# Nanobody swaps against a Schistocerca alpha-tocopherol transfer protein-like target

The nanobody covered a largely helical surface of alpha-tocopherol transfer protein-like isoform X1 from Schistocerca, where leucines and aromatic side chains lay among charged residues, many of them arginines. All structures here were modelled, and the effects on binding are computed estimates that no experiment has checked.

Target sequence: MMAAATSSSGSHQSEGNASDIQSLRKWAAAERYLLTEHQLRIFYHSCYFNVERTKKCINVYFSIRSGTPELFANRDIRRPELQMALSALNYAVLPVCDPAGHTIMLHSLCNYEPSRYVFSDGIKLLLMMIDACVHSDGMSPGYVMLFDMKGVQSGHLTKLNISLLRKFFQYIQEGMPIRLHAIHIVNVVPIMGRIMSLTKPFMKKELLSLLHLHPAADGYDSLYEFIPRNCLPRDYGGVLDCVEDLHADHVKRLAALQSLFSKD

Starting nanobody: QVQLVESGGGLVQAGGSLRLSCAASGFTFDDYAIAWFRRAPGKEREFVAYIEWSEGSTEYTDSVKGRFTISRDHAKNTVSLQMNSLRPEDTAVYYCAKGKNTLINGGEYWGQGTRVTVSA

Backbone model:
Amino acid sequence: MMAAATSSSGSHQSEGNASDIQSLRKWAAAERYLLTEHQLRIFYHSCYFNVERTKKCINVYFSIRSGTPELFANRDIRRPELQMALSALNYAVLPVCDPAGHTIMLHSLCNYEPSRYVFSDGIKLLLMMIDACVHSDGMSPGYVMLFDMKGVQSGHLTKLNISLLRKFFQYIQEGMPIRLHAIHIVNVVPIMGRIMSLTKPFMKKELLSLLHLHPAADGYDSLYEFIPRNCLPRDYGGVLDCVEDLHADHVKRLAALQSLFSKD
Amino acid sequence: QVQLVESGGGLVQAGGSLRLSCAASGFTFDDYAIAWFRRAPGKEREFVAYIEWSEGSTEYTDSVKGRFTISRDHAKNTVSLQMNSLRPEDTAVYYCAKGKNTLINGGEYWGQGTRVTVSA
Repeated sequence: MMAAATSSSGSHQSEGNASDIQSLRKWAAAERYLLTEHQLRIFYHSCYFNVERTKKCINVYFSIRSGTPELFANRDIRRPELQMALSALNYAVLPVCDPAGHTIMLHSLCNYEPSRYVFSDGIKLLLMMIDACVHSDGMSPGYVMLFDMKGVQSGHLTKLNISLLRKFFQYIQEGMPIRLHAIHIVNVVPIMGRIMSLTKPFMKKELLSLLHLHPAADGYDSLYEFIPRNCLPRDYGGVLDCVEDLHADHVKRLAALQSLFSKD
Repeated sequence: QVQLVESGGGLVQAGGSLRLSCAASGFTFDDYAIAWFRRAPGKEREFVAYIEWSEGSTEYTDSVKGRFTISRDHAKNTVSLQMNSLRPEDTAVYYCAKGKNTLINGGEYWGQGTRVTVSA
């Protein structure tokens, strides 16, 4: 029950097309997707209330999650490999939304040694952060991803797994039940060109259109055109707690959700 | 760990009735879907009936509408399928299935099944 954790859905298309939800429920049961109406509404909302896109999203969601154990299995954060990843990488859900109500999620390096980087564990934790957000508020009007390239080196690129990268991009574009509004990459340095060469083949034009690159040399002025400083951590010239503290808060949140991530 | 245990299957004559029960344990969340599926000899598993645990909304496959009723008992943590006016084509192994109660860990759990045989 989530009534205490979320605002009323009075402004969402929950007043919208009830026949679409009924159609989705019958379809899901026939496909053996045992989803509640609330869970179906999360997918429906994420697909901008398009029934056929919702069906495709649900299919990809289950297919990729079941077919990609590297990203979706063994998600107990007490595991040694995840503890190592959490000591080298920052993950934070910012405590305030942007003015349009978008949830802002942040990811950066705190230990720059490439030898400490395991690609699959880093992506697993990113996807766990998104899962936790959807669990708290499945009807967010949008998500903004803030990635910080500070400390990223060529050694990190050698850790990439192309097959896993393909599955990840398919999932976030086609099966992930959120409205992705924007991706901001700050402290961009020339290595980004190599990263784009490796990732662009898996990105549809819709995803590419959400991507904003902010060069390291320009400070954060261009970021502030999209995200006000009062919505950002001190690390980025804002007023919120520093990234280290927000990361620690996020880890506590994941620990509180342990039974959900560790079951199965 | 989540466990689903079906009971109530057996041999019955056409036109008769059976009540299947699914006892669920190993979880504490209240918002999930539970369904009955069946597999007839030589056929794929097919959907029979569905109920949302908290809200009580139901759905049925067309061939059982008016004959089968799915219900839940919150106090006993059980879901039941009342099967009336049984026909030989209802002969199958009946399975209870539960969706996971959160999108953090999507998917479903299945019981072992209970056999229903409807004689002509």

Residues are numbered sequentially along each chain, not by an antibody scheme. At the start, the binder's framework and CDR2 lay against the target stretch from Arg25 to Glu37, while CDR3 reached a patch that included target Phe43, Tyr61, His135 and Leu260. Each mutant was made from the current lead, initially this starting design, and compared with it. All swaps were in the binder.

1. Gly99 to Tyr, Ile104 to Phe and Asn105 to Glu, all in CDR3, made a far poorer predicted binder. Ile104 had packed against target Asp131, His135, Leu260 and Phe261, with its backbone hydrogen-bonded to target Arg65 and Arg75, whereas the other two residues only grazed the surface. The mutant could not be placed reliably. An aromatic ring may have crowded the Ile104 site, but no swap was isolated.

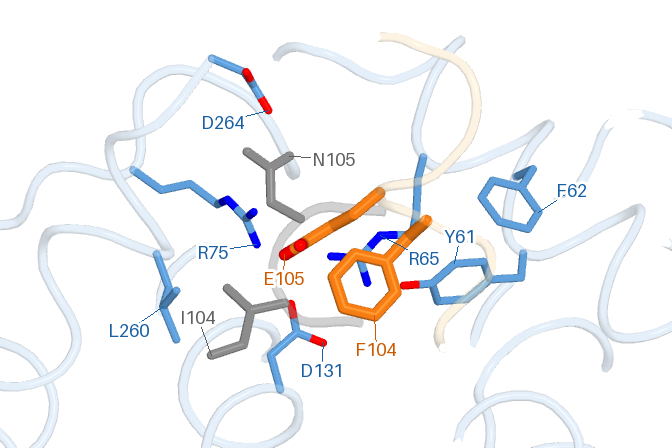
Ile104 to Phe and Asn105 to Glu, overlaid on the earlier pose near target Arg65, Arg75 and Leu260, with old side chains gray, new ones orange and target residues blue. Each close-up shows one of several predicted models, with close polar atoms joined by dashes; the text follows the consensus of the predictions, so the two can differ.

2. Ser57 to Gln in CDR2, with Asn105 to Phe, was predicted to diminish binding greatly. Ser57 had only brushed target Arg25, and Asn105 had sat loosely by target Arg75, Leu260, Lys263 and Asp264. Such light contacts did not explain why the mutant lacked a dependable pose, though both replacements were bulkier.

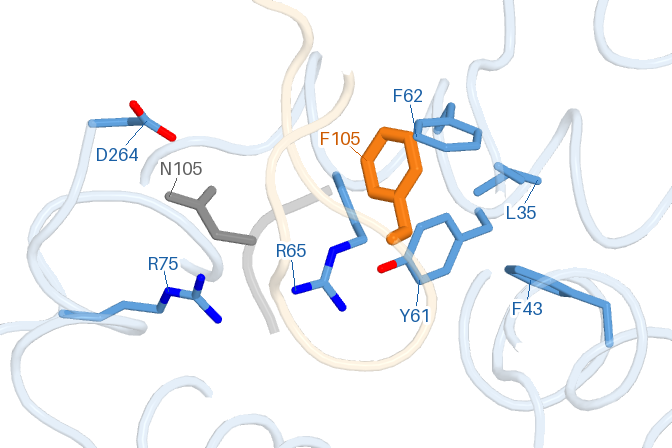
Asn105 to Phe, overlaid on the earlier pose, with target Arg65, Arg75 and Asp264.

3. With Glu52 to Met in CDR2 and Lys100 to Tyr in CDR3, predicted affinity was much lower. Glu52 had rested on target Thr36 and Glu37 and hydrogen-bonded to the Glu37 backbone, while Lys100 had scarcely reached target Gln39. No convincing complex emerged. Methionine would be a poor substitute in that hydrogen bond, although the tyrosine may also have contributed.

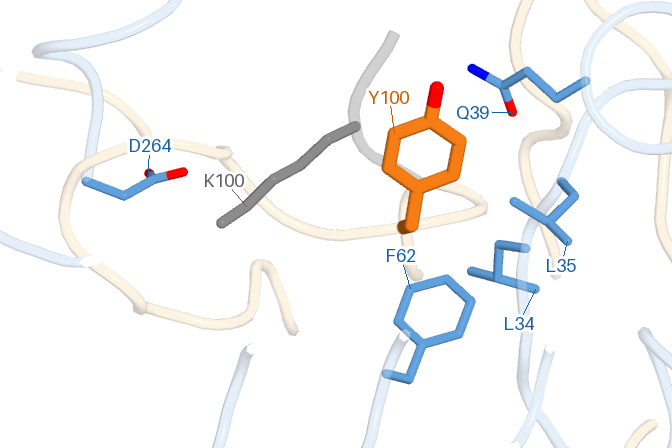
Lys100 to Tyr, overlaid on the earlier pose, with target Leu35, Gln39 and Phe62.

4. Leu103 to Ala, alone in CDR3, underperformed severely in silico. The leucine had nestled against target Gln39, Ile42, Phe43 and Tyr61, with backbone hydrogen bonds to target Tyr61 and Arg65. Alanine could in principle make the same backbone bonds, yet the mutant had no trustworthy pose. The likely inference was that leucine's hydrophobic bulk anchored the loop.

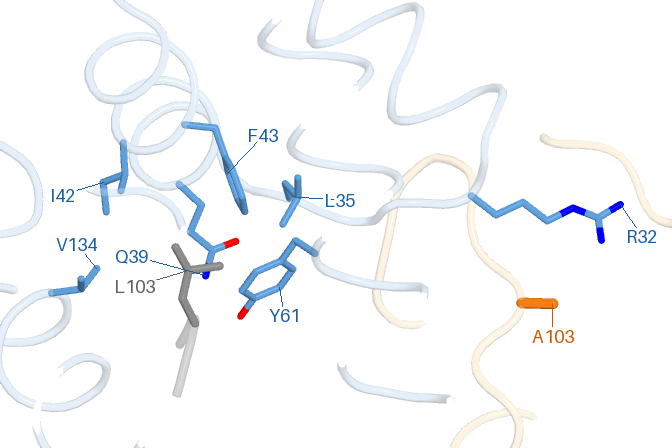
Leu103 to Ala, overlaid on the earlier pose, with target Gln39, Ile42, Phe43 and Tyr61.

5. Gly26 to Ala in CDR1, Ile104 to Pro and Asn105 to His gave a much poorer predicted binder. Gly26 had made no lasting target contact, and the mutant's placement was too uncertain to read new ones. Proline restricts the backbone and could have disturbed the bonds from position 104 to target Arg65 and Arg75, but its share of the loss was unknown.

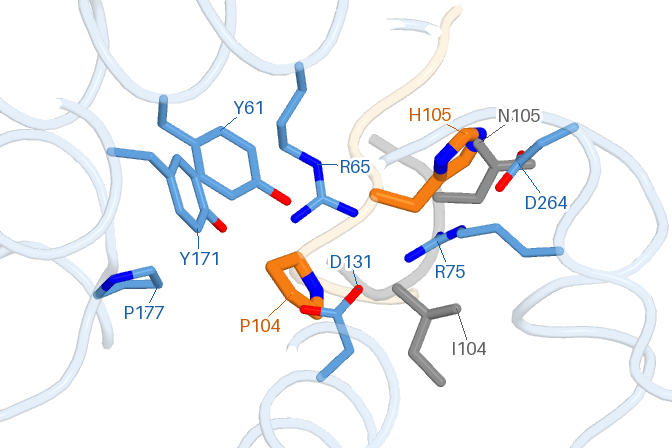
Ile104 to Pro and Asn105 to His, with target Tyr61, Arg65, Arg75 and Asp131.

6. Glu52 to Phe, by itself, lowered predicted affinity sharply. The swap removed a negative charge close to target Glu37, which might have seemed helpful, but left no reliable pose. A phenyl ring cannot replace the carboxylate's hydrogen bond to the Glu37 backbone, so that bond, or the room available there, probably mattered more than the repulsion.

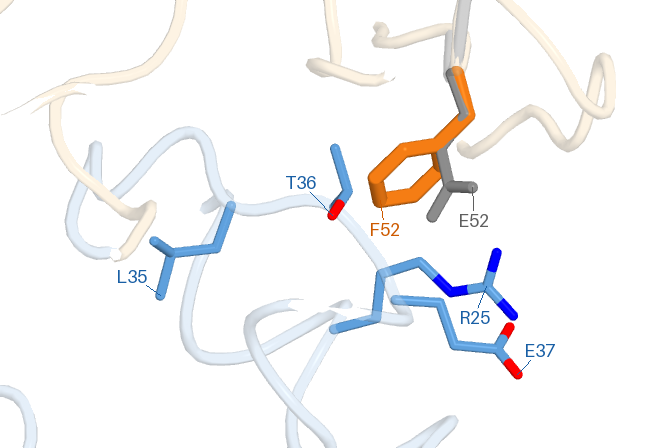
Glu52 to Phe, overlaid on the earlier pose, with target Arg25, Thr36 and Glu37.

7. Asp31 to Leu in CDR1, Ile104 to Trp and Asn105 to Asp were together predicted to diminish binding heavily. Asp31 had leaned on target Thr36, and Ile104 had occupied the site by target His135 and Phe261. A greasy residue beside the polar threonine, or an oversized ring at 104, could have been responsible, but without a credible pose the causes stayed unresolved.

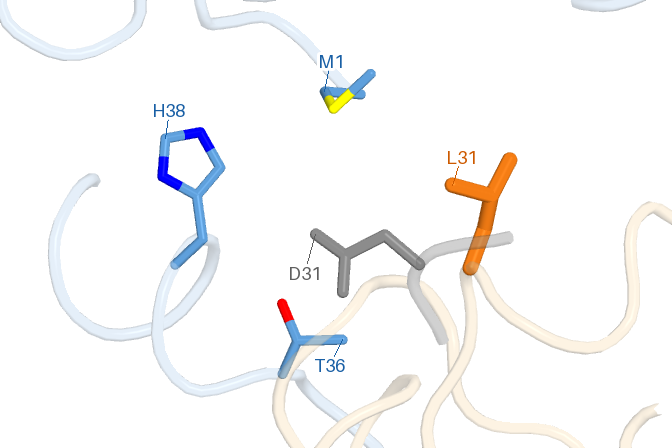
Asp31 to Leu, overlaid on the earlier pose, with target Thr36 and His38.

8. Lys100 to Arg, Asn101 to Asp and Glu108 to Asp, all in CDR3, produced a better predicted binder, which became the current lead. Positions 100 and 101 had hardly met target Gln39, and both now made backbone hydrogen bonds to it. Arg100 also lay against target Phe62, plausibly because a flat guanidinium group suits an aromatic ring. Asp108, like the glutamate, only skimmed target Arg32 and Leu34. The gain belonged to the three swaps as a set.

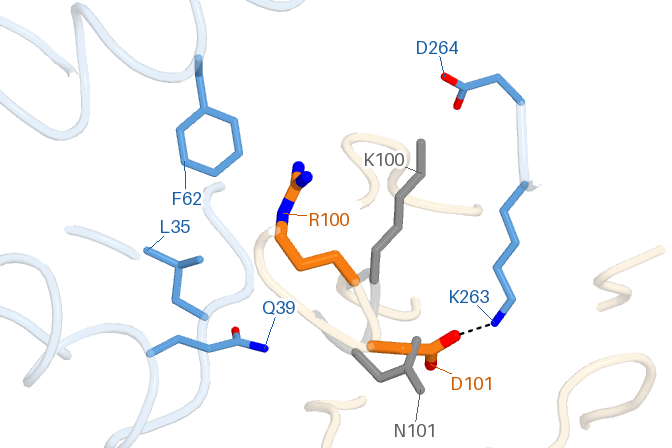
Lys100 to Arg and Asn101 to Asp, with target Gln39, Phe62 and Lys263.

9. Thr28 to Phe with Phe29 to Ser outperformed the current lead in silico, and both CDR1 swaps were carried forward. In effect, the ring moved one position along the loop. Phe29 had contacted target Leu260 while Thr28 had no steady partner; now Phe28 covered target Ser259 and Leu260, and Ser29 had none. Binder Asp31 also gained packing on target His38 and a backbone hydrogen bond to target Gln39, suggesting that the loop sat more snugly.

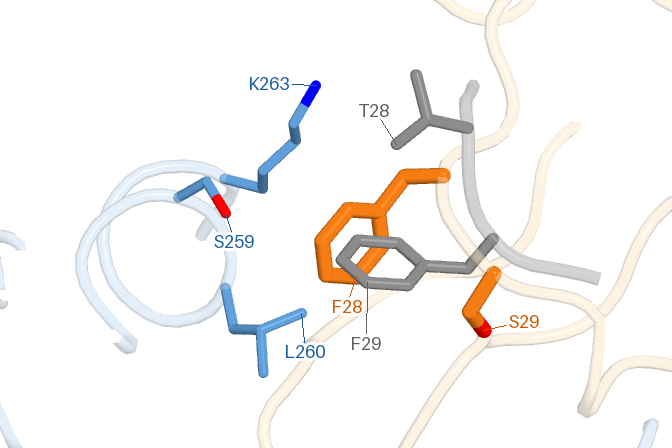
Thr28 to Phe and Phe29 to Ser, with target Ser259, Leu260 and Lys263.

10. Predicted affinity was far lower after Glu52 to Arg, Arg100 to Ile and Asp101 to Asn. Arginine at 52 might have been expected to pair with target Glu37, but it could not accept a backbone hydrogen bond as a carboxylate can. The mutant also gave up the arginine lying on target Phe62, while Asp101 had by now been only lightly touching target Gln39. No well-defined complex was available to separate these effects.

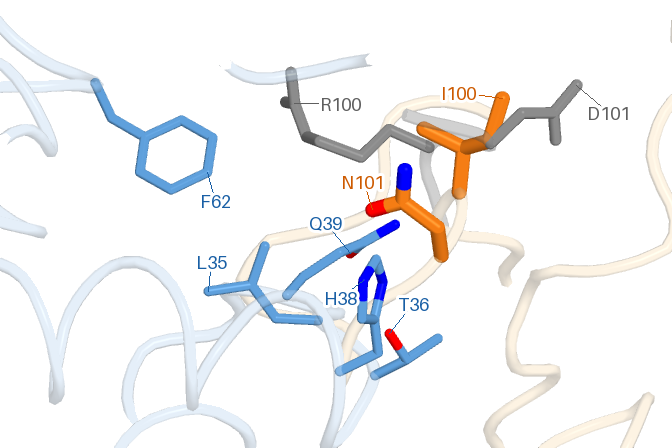
Arg100 to Ile and Asp101 to Asn, overlaid on the earlier pose, with target His38, Gln39 and Phe62.

11. Arg100 to Val, on its own, underperformed in silico. Valine kept both the backbone bond to target Gln39 and the packing on target Phe62. Elsewhere, binder Asn105 lost a hydrogen bond to the target Leu260 backbone, but other contacts appeared, including a salt bridge from binder Glu52 to target Arg25. The contacts therefore did not clearly explain the preference for arginine.

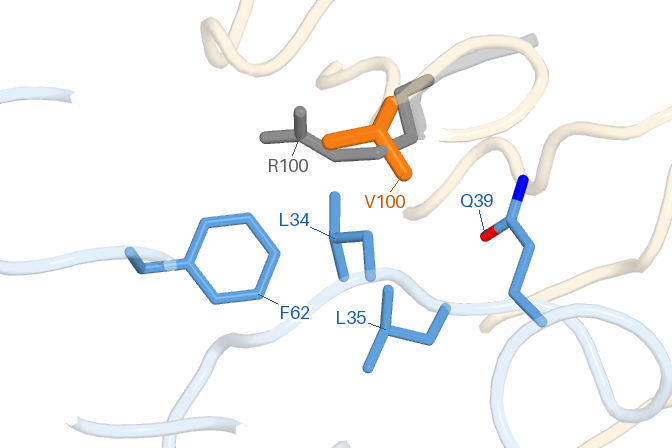
Arg100 to Val, with target Leu35, Gln39 and Phe62.

12. The single swap Asp101 to Ile made a far poorer predicted binder. The aspartate's glancing contact with target Gln39 could not account for the loss of a reliable pose. Since both asparagine and aspartate had supported a bound pose, a small polar residue may have helped shape CDR3 in a way that branched, hydrophobic isoleucine could not.

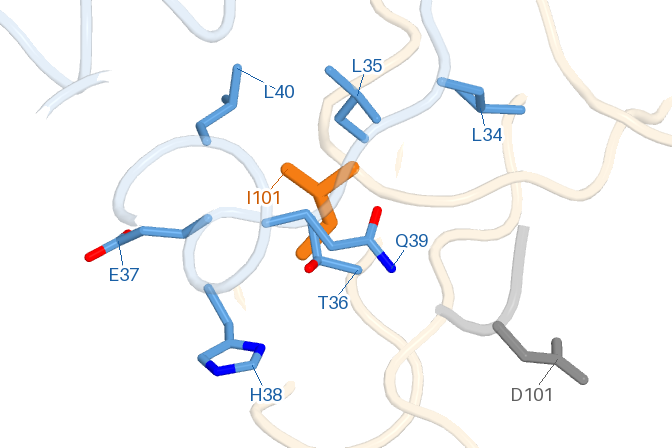
Asp101 to Ile, overlaid on the earlier pose, with target Thr36, His38 and Gln39.

13. Ala97 to Phe and Ile104 to Trp, both in CDR3, were predicted to diminish binding greatly. Phe97 packed against target Arg32 and Leu34, where alanine had just reached Leu34, but binder Phe37 lost its own contact with that leucine. Trp104 still met target His135 and Leu260, yet lost the packing on Asp131 and Phe261 and the backbone bonds to Arg65 and Arg75. Binder Arg100 also lost its bond to target Gln39. The added bulk seemed to have unseated CDR3, and gains such as a salt bridge from binder Asp108 to target Arg32 did not compensate.

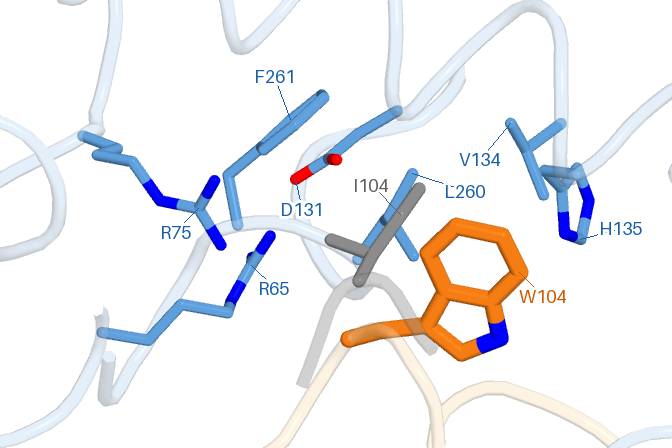
Ile104 to Trp, with target Arg65, Arg75, Asp131, His135, Leu260 and Phe261.

14. Phe28 to Thr, Arg100 to Ile and Asp101 to Asn underperformed by a wide margin in silico. Thr28 gave up the ring's packing on target Ser259 and Leu260. Ile100 lay against target Leu35, Gln39 and Phe62 but lacked the backbone bond to Gln39, and Asn101 made only faint contact. Binder Asn105 again lost its bond to target Leu260. This mutant kept a pose where mutant 10 had not, hinting that Arg52 had added to the earlier loss.

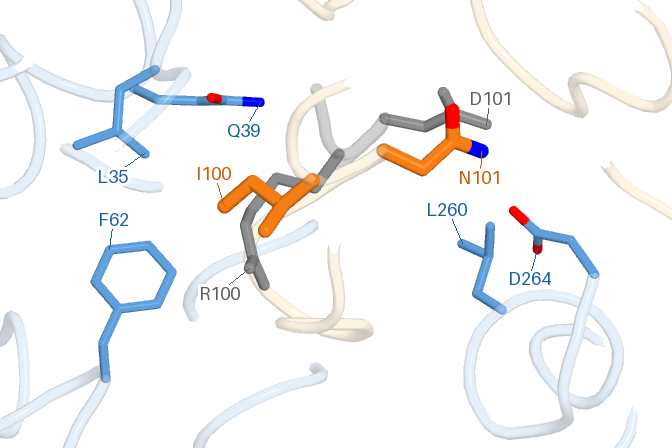
Arg100 to Ile and Asp101 to Asn, with target Leu35, Gln39, Phe62 and Leu260.

15. Glu52 to Asp was predicted to boost binding and was kept. The shorter side chain preserved the packing on target Thr36 and the hydrogen bond to the target Glu37 backbone. It no longer pressed against Glu37, although the like charges stayed close. Binder Ser57 now packed on target Arg25, and binder Glu55 on target Glu37 despite their shared charge. A shorter carboxylate probably let CDR2 settle closer without sacrificing the bond.

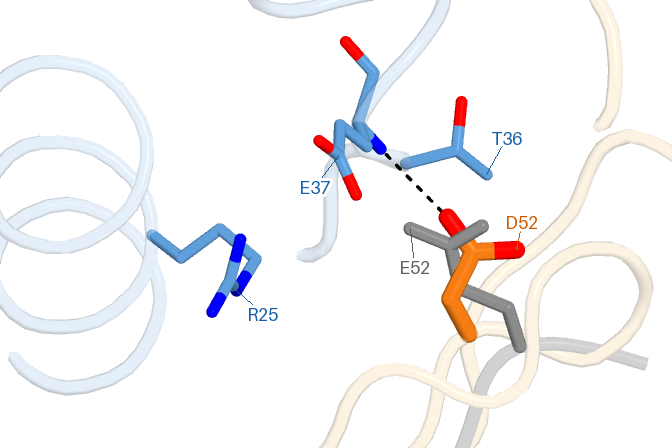
Glu52 to Asp, with target Arg25, Thr36 and Glu37.

Mutant 15 was the best design overall and a far better predicted binder than the start, with a confidently modelled interface. It carried Thr28 to Phe, Phe29 to Ser, Glu52 to Asp, Lys100 to Arg, Asn101 to Asp and Glu108 to Asp.

Final nanobody: QVQLVESGGGLVQAGGSLRLSCAASGFFSDDYAIAWFRRAPGKEREFVAYIDWSEGSTEYTDSVKGRFTISRDHAKNTVSLQMNSLRPEDTAVYYCAKGRDTLINGGDYWGQGTRVTVSA

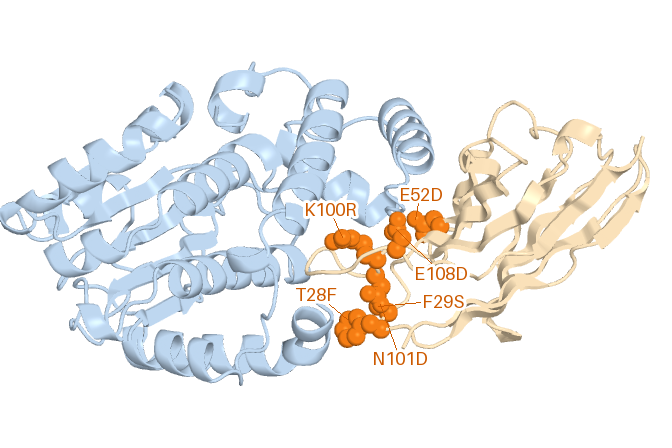
The final complex, with the target pale blue, the binder pale orange and side chains that differ from the start as orange spheres.

Against this target, the predictions favored a CDR3 built around medium-sized aliphatic residues: binder Leu103 against target Ile42 and Phe43, and binder Ile104 against target His135, Leu260 and Phe261, with their backbones bonded to target Tyr61, Arg65 and Arg75. They preferred arginine at binder position 100, by target Phe62, and a small polar residue at 101, where the final aspartate formed a salt bridge with target Lys263. They also favored a short carboxylate at binder position 52 for the target Glu37 backbone, and Phe28, tested together with Ser29, for target Leu260. The binder's Phe37, Phe47, Tyr50 and Glu59 held the target stretch from Arg25 to Leu35 but were never varied.

The predictions argued most directly against alanine at binder position 103, phenylalanine at 52, isoleucine at 101 and valine at 100. Aromatics or proline at 104, and every replacement of Asn105, also fared badly, though only in combination with other swaps. Overall, the models favored conservative changes and a relocated ring that preserved the backbone hydrogen bonds over extra bulk in the core of the interface.